User: The target is RefZ, the forespore capture DNA-binding protein from Bacillales.

Target sequence: MKQERDTVSKRSVIQAAIQLFNNKGFHGTSVRDIASKAEVNVALISYYFNGKKGLAEFLMTSFLEGYVKEIEAAYQQLEGHSAKTCLIDAIERVMEYQYLNRQLARFVHREITFDSVLVREIMTTYLAKEKYYFTRILEVGFARKEFRPQPIDYIVMQMKGMLSMPFLHPQYILEVHHIQPNERYFIEKYNKQLYQWIQLTVCKEKKWDERPLVMNG

Starting nanobody, numbered sequentially rather than by an antibody scheme: QVQLQESGGGLVQPGGSLRLSCAASGFTFDDYPMSWVRQAPGEGREWVSDILAETTITFYADSVKGRFTIARDNVKNTLYLLMDSLKSDDTAVYYCARDDSERITLVEELDHWGQGTQVTVSS

The two are predicted to dock like this:
Amino acid sequence: MKQERDTVSKRSVIQAAIQLFNNKGFHGTSVRDIASKAEVNVALISYYFNGKKGLAEFLMTSFLEGYVKEIEAAYQQLEGHSAKTCLIDAIERVMEYQYLNRQLARFVHREITFDSVLVREIMTTYLAKEKYYFTRILEVGFARKEFRPQPIDYIVMQMKGMLSMPFLHPQYILEVHHIQPNERYFIEKYNKQLYQWIQLTVCKEKKWDERPLVMNG
Amino acid sequence: QVQLQESGGGLVQPGGSLRLSCAASGFTFDDYPMSWVRQAPGEGREWVSDILAETTITFYADSVKGRFTIARDNVKNTLYLLMDSLKSDDTAVYYCARDDSERITLVEELDHWGQGTQVTVSS
């Protein structure tokens, strides 16, 4: 009974924080807001998480560990698959991971735009790993003559923007494009455009296209 | 109307594995935390595992941690429990349950349950 109540209280605080941080952001959410929504005493948030800051760190770290593991899983396939296949697999995995974690994805992407000690630690730990795995896939694809020689840092930055956009900006997609960003159909359509971008921008042109001969003229 | 239907139970030897499924209908599956709860013969109901709404954050009872894996498929509206390294103490009826969309509640406060599926771990 007491042990179950402590476990339920901790889980309820986590659930409440996910919803409130997604809706109101870190600065817009008070410890009292979280305690009220979770129906727990405010003191339990300090006990389990060292306050609002510790709770945000737990959530951001939990999300980013899983996020990076999805990229790593695709990277590890380079020994048995083309770099193009691994890059597309990494994108599919990351987009699916974010879709399954939509509330956390929005919160994390928004919070990493601020300059703080926590954000700097996250960059050197998790975002640097994200960059590393994508860079390695791109380098291997170039070495295998699958990919064009390209400024890899800028390709990775462009990919980061495209991978985060649907989850950071759902209101823009809904209110401006009149598309339901939470429907799986949207993510599938968005991913198809990403794959086309990869094919046209990153992948080496195979051999001669079937274009008609150009007339002198 | 909320409906939860478990399947995948059965008889298995110690050290064996099973995968339980729970088909959900009558509500927006993505919006709710989901739980596995079990009841051994002559005992009360025991919380096994949770998976939170719209996240992949999961929790496990100490008795199953490292051996069981909860997962959800929001496309198929299905909750899973992958059970490995099964022990005789895991013998129970396993229930799929929907928690409240706003907060996690105690096992005795859960209102929406499936019929349960029997898991028997025996030599």
């Amino acid at each position: 009974m007491k042990q179950e109540r402590d476990t339920v209280s901790k889980r309820s605080v986590i659930q409440a924080a996910i919803q409130l941080f997604n809706n109101k952001g870190f600065h817009g959410t008070s410890v009292r807001d979280i305690a009220s929504k979770a129906e727990v005493n405010v003191a339990l948030i300090s006990y389990y998480f060292n306050g609002k800051k510790g709770l945000a760190e737990f959530l951001m770290t939990s999300f980013l560990e899983g996020y990076v593991k999805e990229i790593e899983a695709a990277y590890q396939q380079l020994e048995g698959h083309s770099a193009k296949t691994c890059l597309i697999d990494a994108i599919e995995r990351v987009m699916e991971y974010q879709y399954l974690n939509r509330q956390l994805a929005r919160f994390v992407h928004r919070e990493i735009t601020f300059d703080s000690v926590l954000v700097r630690e996250i960059m050197t730990t998790y975002l640097a790993k994200e960059k590393y795995y994508f860079t390695r896939i791109l380098e291997v694809g170039f070495a295998r003559k699958e990919f064009r020689p390209q400024p890899i840092d800028y390709i990775v930055m462009q990919m980061k923007g495209m991978l985060s956009m649907p989850f950071l900006h759902p209101q823009y997609i809904l209110e401006v494009h009149h598309i339901q960003p939470n429907e799986r159909y949207f993510i599938e359509k968005y991913n198809k455009q990403l794959y086309q971008w990869i094919q046209l921008t990153v992948c080496k042109e195979k051999k001669w296209d079937e274009r008609p001969l150009v007339m002198n003229g | 109307q909320v409906q939860l239907q478990e399947s995948g139970g059965g008889l298995v030897q110690p050290g064996g594995s099973l995968r339980l499924s729970c088909a959900a209908s009558g509500f927006t599956f993505d919006d709710y935390p989901m739980s596995w709860v079990r009841q051994a013969p002559g005992e009360g109901r025991e919380w096994v595992s949770d998976i939170l709404a719209e996240t992949t954050i999961t929790f496990y009872a100490d008795s199953v941690k490292g051996r069981f894996t909860i997962a959800r498929d929001n496309v198929k509206n299905t909750l899973y429990l992958l059970m490995d390294s099964l022990k005789s103490d895991d013998t129970a009826v396993y229930y799929c349950a929907r928690d409240d969309s706003e907060r996690i509640t105690l096992v005795e406060e859960l209102d929406h349950w499936g019929q349960g599926t029997q898991v028997t771990v025996s030599s």

Reply: All structures and binding changes here are computed predictions, not measurements.

User: Is it true that R103N in the binder leaves binding unaffected?

Reply: No, predicted binding drops sharply. Binder Arg103, in CDR3, lies against the target's Glu39 and forms a salt bridge with it. Asparagine is shorter and neutral, and with it the nanobody has no reliable placement on RefZ. That suggests the charge pair is an important anchor.

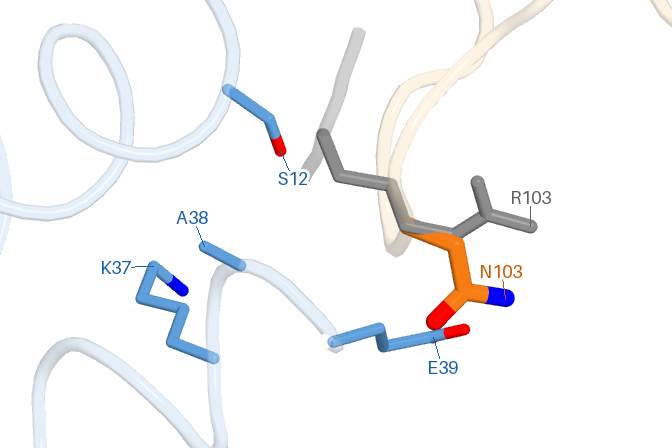
R103N overlaid on the earlier pose near target Ser12, Lys37, Ala38 and Glu39, with the old side chain gray, the new one orange and target residues blue. Throughout, dashed lines are the polar contacts of just the one model drawn; the text follows the consensus of the predictions, so the two can differ.

User: Does P33R cost us any binding?

Reply: Yes, some predicted binding is lost. Binder Pro33, in CDR1, only grazes target Gln15, whereas arginine hydrogen-bonds to it. A few contacts appear elsewhere, but the binder loses packing against target Val8, Arg11 and Ser12. Replacing the rigid proline may change how the loops sit on that helix, so Pro33 stays.

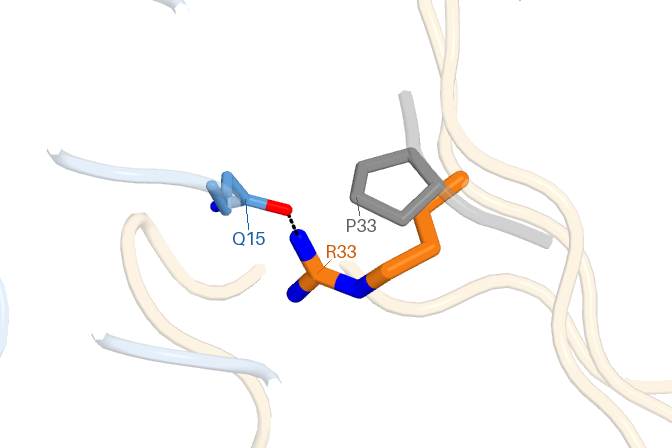
P33R beside target Gln15.

User: Does D50E+L52H make this a weaker binder?

Reply: Yes, it is predicted to be far weaker. In CDR2, binder Asp50 forms a salt bridge with target Arg11, while Leu52 brushes the target's Ile14, Gln15 and Ile18. This candidate has no convincing bound arrangement. The longer acid or the polar ring could be responsible, and neither is kept.

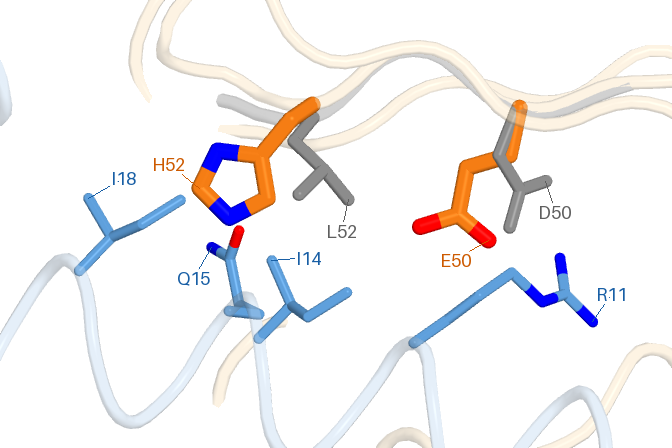
D50E+L52H overlaid on the earlier pose, with target Arg11, Ile14, Gln15 and Ile18.

User: Which direction does affinity move with I57L?

Reply: Predicted affinity stays about where it is. Either side chain at this CDR2 position rests against target Leu104, so the contact seems to tolerate different branching in a hydrophobic residue of the same size. The working design keeps Ile57.

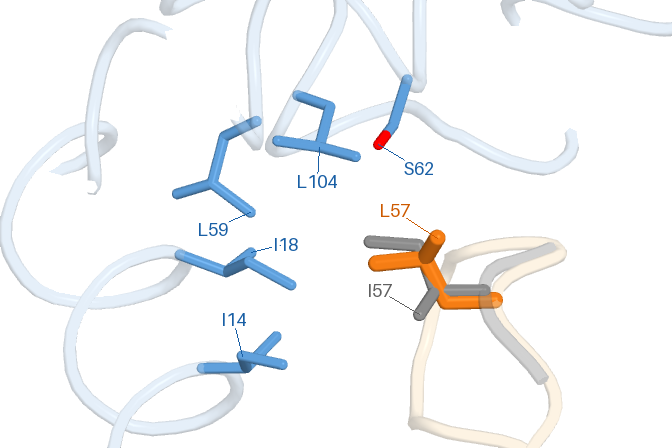
I57L among target Ile14, Ile18, Leu59, Ser62 and Leu104.

User: Would F59Y leave binding as it is?

Reply: No, modelled binding falls steeply. Binder Phe59, in CDR2, packs against target Arg11 and Ile14. Tyrosine adds only a hydroxyl, yet the candidate cannot be placed with confidence. There may be no room or hydrogen-bond partner for a polar group there. Phe59 stays.

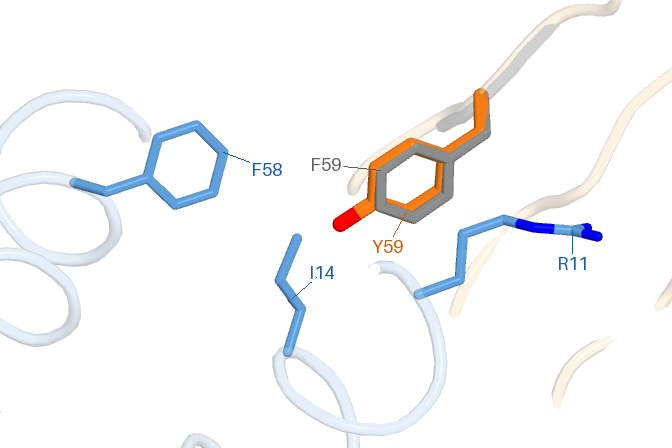
F59Y overlaid on the earlier pose, with target Arg11, Ile14 and Phe58.

User: Is there a binding cost to L52I+L106N?

Reply: No, it gains predicted binding and becomes the working design. Binder Ile52 packs against target Gln15, which leucine hardly reaches. In CDR3, Leu106 touches the target's Glu4, Arg5 and Val8, while Asn106 keeps only Val8. Binder Val107 also lets go of target Glu4, and binder Glu54 loses its salt bridge to target Arg102. Isoleucine's branching may fit the helix better, or CDR3 may settle more comfortably, but the two mutations arrive together and neither can take the credit alone.

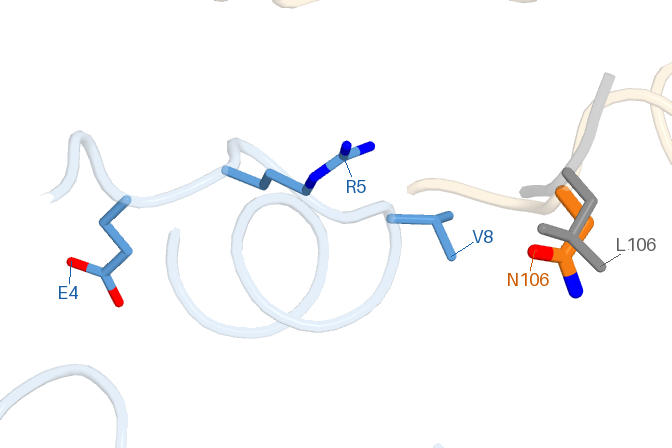
L106N beside target Glu4, Arg5 and Val8.

User: Is the binder weaker with E54F+D99N?

Reply: It is predicted to be stronger, in fact, and both mutations enter the working design. Binder Phe54, in CDR2, keeps the backbone hydrogen bond to target Arg102 and lies against that residue and Gln103, giving up glutamate's hydrogen bond to the latter. Binder residue 99, in CDR3, has no steady target contact in either form. Elsewhere, binder Asp100 and Ile104 gain backbone hydrogen bonds to target Gln15, and Ile52 reaches target Ile18. This candidate alone cannot show which mutation helps.

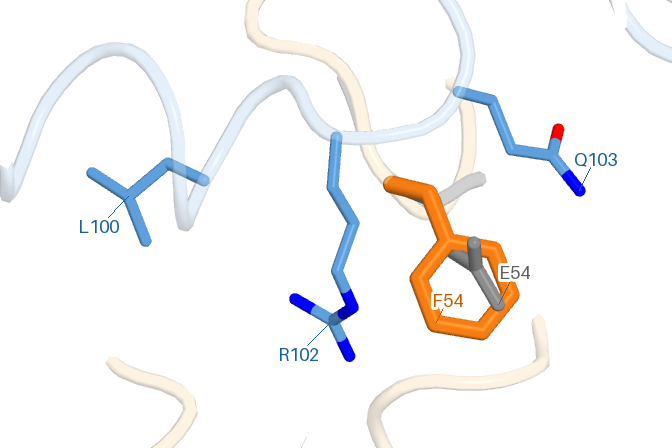
E54F beside target Leu100, Arg102 and Gln103.

User: Which way does affinity go with F59N+N106D?

Reply: Far downward in the prediction, with no dependable pose, so both are dropped. Asparagine at binder position 59 removes the ring that covers target Arg11 and Ile14, while aspartate at 106 puts a charge by the target's hydrophobic Val8. The tyrosine result makes the loss of Phe59 a plausible cause, though either mutation could contribute.

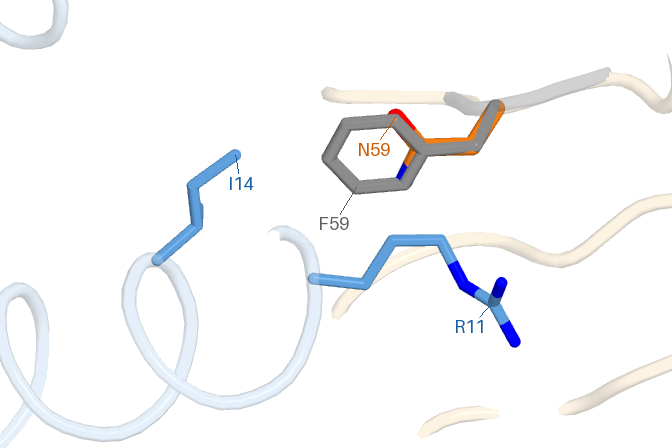
F59N beside target Arg11 and Ile14.

User: Is binding unaffected by D50E on its own?

Reply: No, it is predicted to drop. Binder Glu50 still packs against target Arg11 and forms the salt bridge. However, binder Ile104 loses its backbone hydrogen bonds to target Ser12 and Gln15, and Ile52 leaves target Ile18. The extra methylene may preserve the charge pair at the price of shifting its neighbours. Asp50 stays.

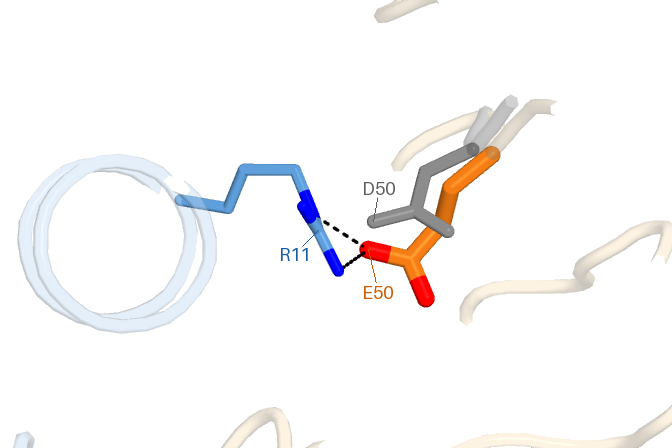
D50E beside target Arg11.

User: Do we give up any binding with P33T?

Reply: Yes, a great deal, by the prediction. Binder Thr33 hydrogen-bonds to target Gln15, which proline only skims, but packing against target Ile18 and Ala38 disappears. As with arginine, a new hydrogen bond comes with a poorer result. Proline's constraint on the backbone may matter more, and it is retained.

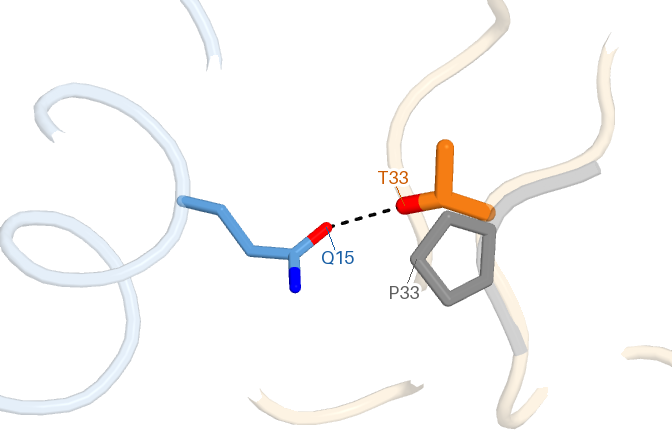
P33T beside target Gln15.

User: Does E108D+D111K weaken the binder?

Reply: It is predicted to be about equivalent. Neither of these CDR3 positions holds a steady contact with the target before or after, which probably explains why even a charge reversal is tolerated. The working design is unchanged.

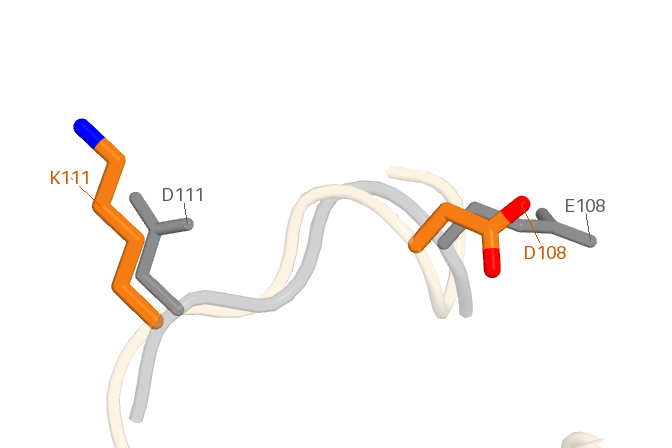
E108D+D111K, with no target residue close enough to be drawn.

User: Where does affinity move with F54E?

Reply: Upward in the prediction, making this the working design. Restored binder Glu54 keeps the backbone hydrogen bond to target Arg102 and the packing against Arg102 and Gln103, and adds a salt bridge to the arginine that phenylalanine cannot make.

The reversal also isolates D99N as the helpful half of the earlier pair. Since binder Asn99 has no steady target contact, its effect is presumably indirect, perhaps through the shape of CDR3.

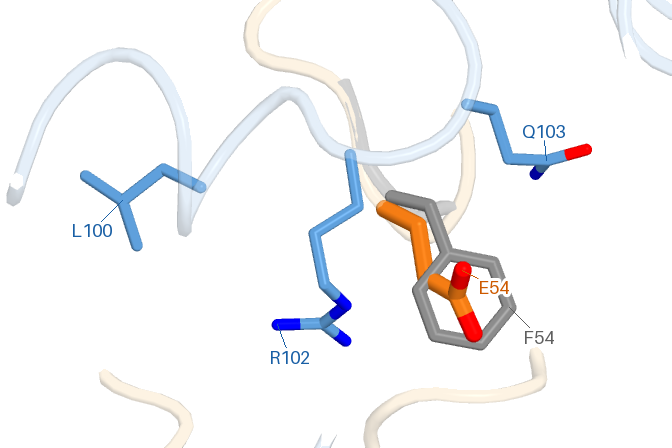
F54E beside target Leu100, Arg102 and Gln103.

User: Is it true that S101T+E102D makes no difference to binding?

Reply: No, computed binding falls a long way, and the pair is discarded. Binder residue 101 keeps its backbone hydrogen bonds to target Gln15 and Gln19, and binder residue 102 keeps its salt bridge to target Lys37. The losses lie nearby: binder Asp100 and Ile104 no longer bond to target Gln15, and Ile52 slips off target Ile18. An added branch or a shorter acid may distort CDR3, but their effects cannot be separated.

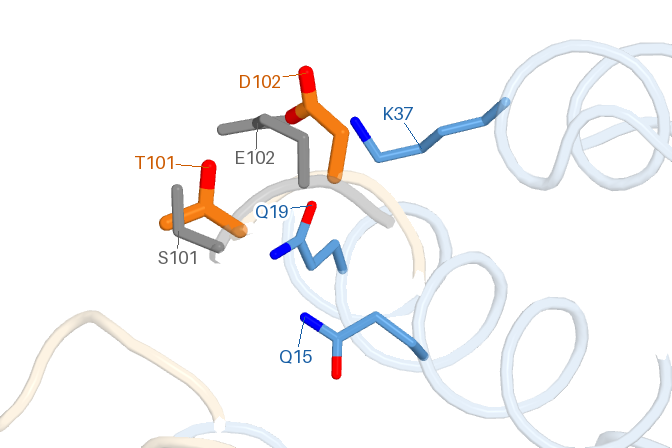
S101T+E102D with target Gln15, Gln19 and Lys37.

User: Does D50R cost anything in binding?

Reply: Yes, the predicted loss is large, and no trustworthy pose emerges. The binder's acidic partner for target Arg11 becomes a long, positive side chain, which probably both repels and crowds it. Asp50 remains.

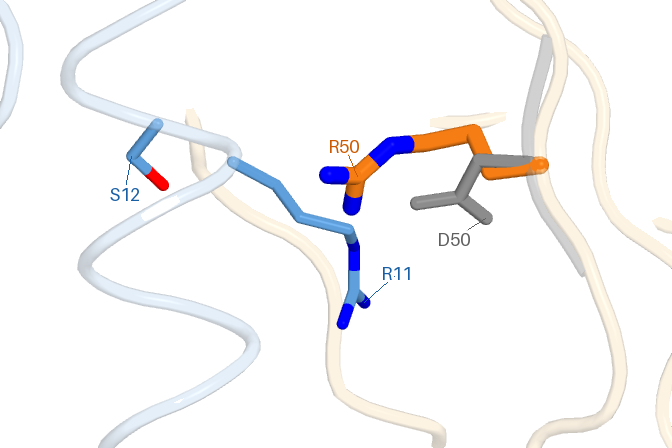
D50R overlaid on the earlier pose, with target Arg11 and Ser12.

User: Would N106Y make a weaker binder?

Reply: Yes, a much weaker one is predicted. Binder Asn106 touches target Val8, and tyrosine touches both Val8 and Arg5, so the contacts do not explain the decline. The ring may be too bulky for this part of the loop. The working design keeps Asn106.

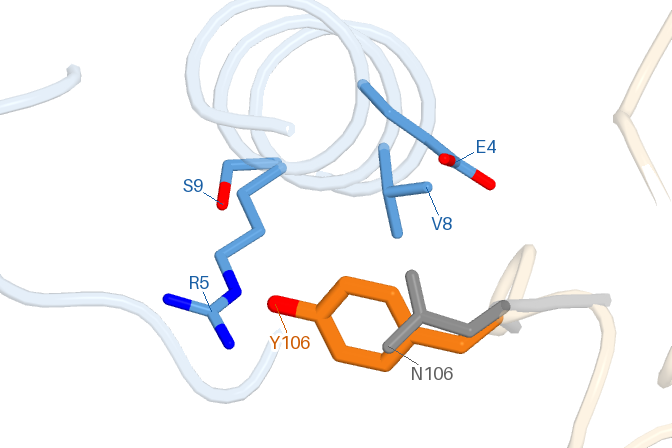
N106Y with target Glu4, Arg5, Val8 and Ser9.

User: Which direction does D50E move affinity now that binder Glu54 is back?

Reply: Steeply downward in the prediction. The salt bridge to target Arg11 again survives, while binder Ile52 again loses target Ile18 and binder Ile104 its bond to target Gln15. The repetition suggests that length matters here as well as charge, and Asp50 stays.

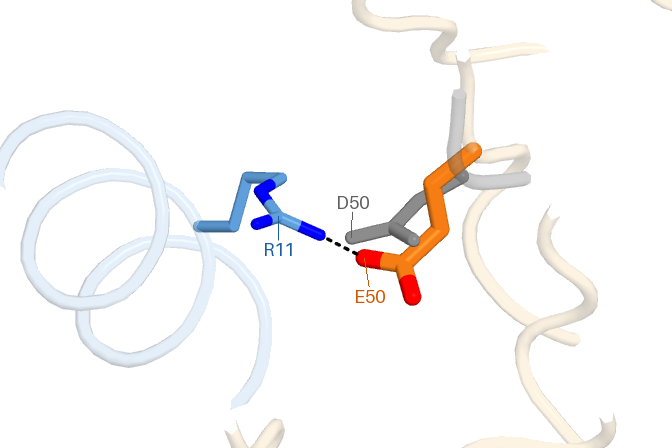
D50E next to target Arg11.

User: Does P33T+T105L leave binding untouched?

Reply: No, it is expected to drop, and neither mutation is kept. Binder Thr33 again hydrogen-bonds to target Gln15, while binder Ser101 and Ile104 lose their backbone bonds to it. In CDR3, Thr105 lightly touches target Val8 and Arg11, and Leu105 has no steady contact. The decline fits the earlier P33T result, though the part played by T105L is uncertain.

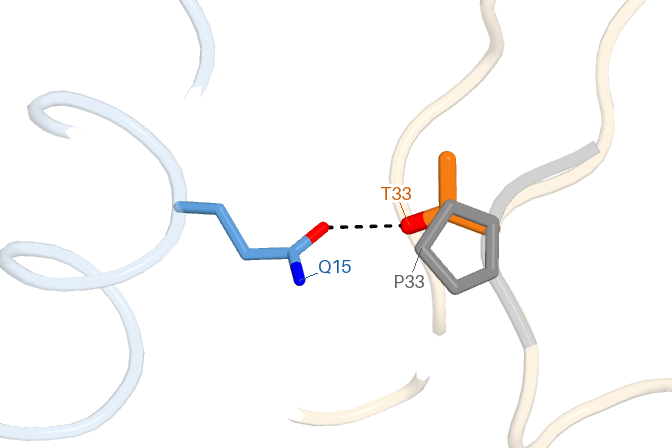
P33T next to target Gln15.

User: Which design comes out best overall?

Reply: The working design carrying L52I+D99N+L106N, which is predicted to bind far better than the starting nanobody.

Its sequence: QVQLQESGGGLVQPGGSLRLSCAASGFTFDDYPMSWVRQAPGEGREWVSDIIAETTITFYADSVKGRFTIARDNVKNTLYLLMDSLKSDDTAVYYCARNDSERITNVEELDHWGQGTQVTVSS

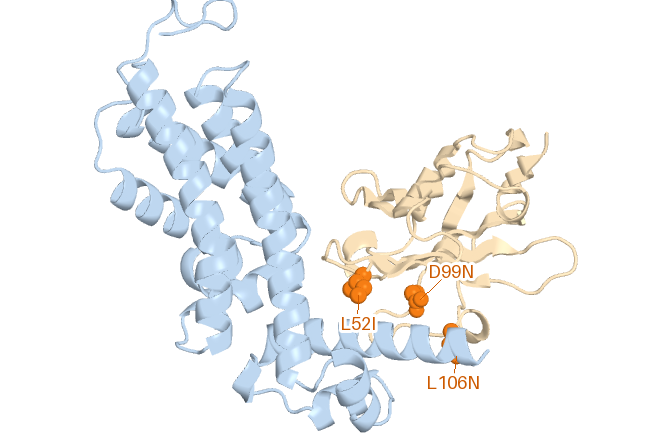
The final complex, with the target pale blue, the binder pale orange and the side chains of L52I+D99N+L106N as orange spheres.

User: What does this target want from a binder?

Reply: The predictions favor a close fit along the target helix that bears Arg11, Ile14, Gln15 and Ile18. Target Arg11 is met by a short acid, binder Asp50, and by the rings of framework Trp47 and CDR2 Phe59. Binder Ile52 supplies aliphatic packing against target Gln15 and Ile18, while the CDR3 backbone at 100, 101 and 104 hydrogen-bonds to that same glutamine.

Around this core they favor complementary charges: binder Asp30 and Glu54 with target Arg102, binder Glu102 with target Lys37, and binder Arg103 with target Glu39. Binder Thr55 and Thr56 hydrogen-bond to target Leu100 and Asn101, respectively, and either isoleucine or leucine at binder position 57 covers target Leu104. The binder's Pro33 and Asn99 are favored too, possibly for shaping the loops.

In the binder, the predictions argue against lengthening Asp50 or reversing its charge, adding polarity at Phe59, replacing Arg103 with a short neutral residue, putting tyrosine at 106, combining S101T+E102D, or trading Pro33 for a hydrogen bond. An added contact seems worthwhile only when the surrounding fit survives.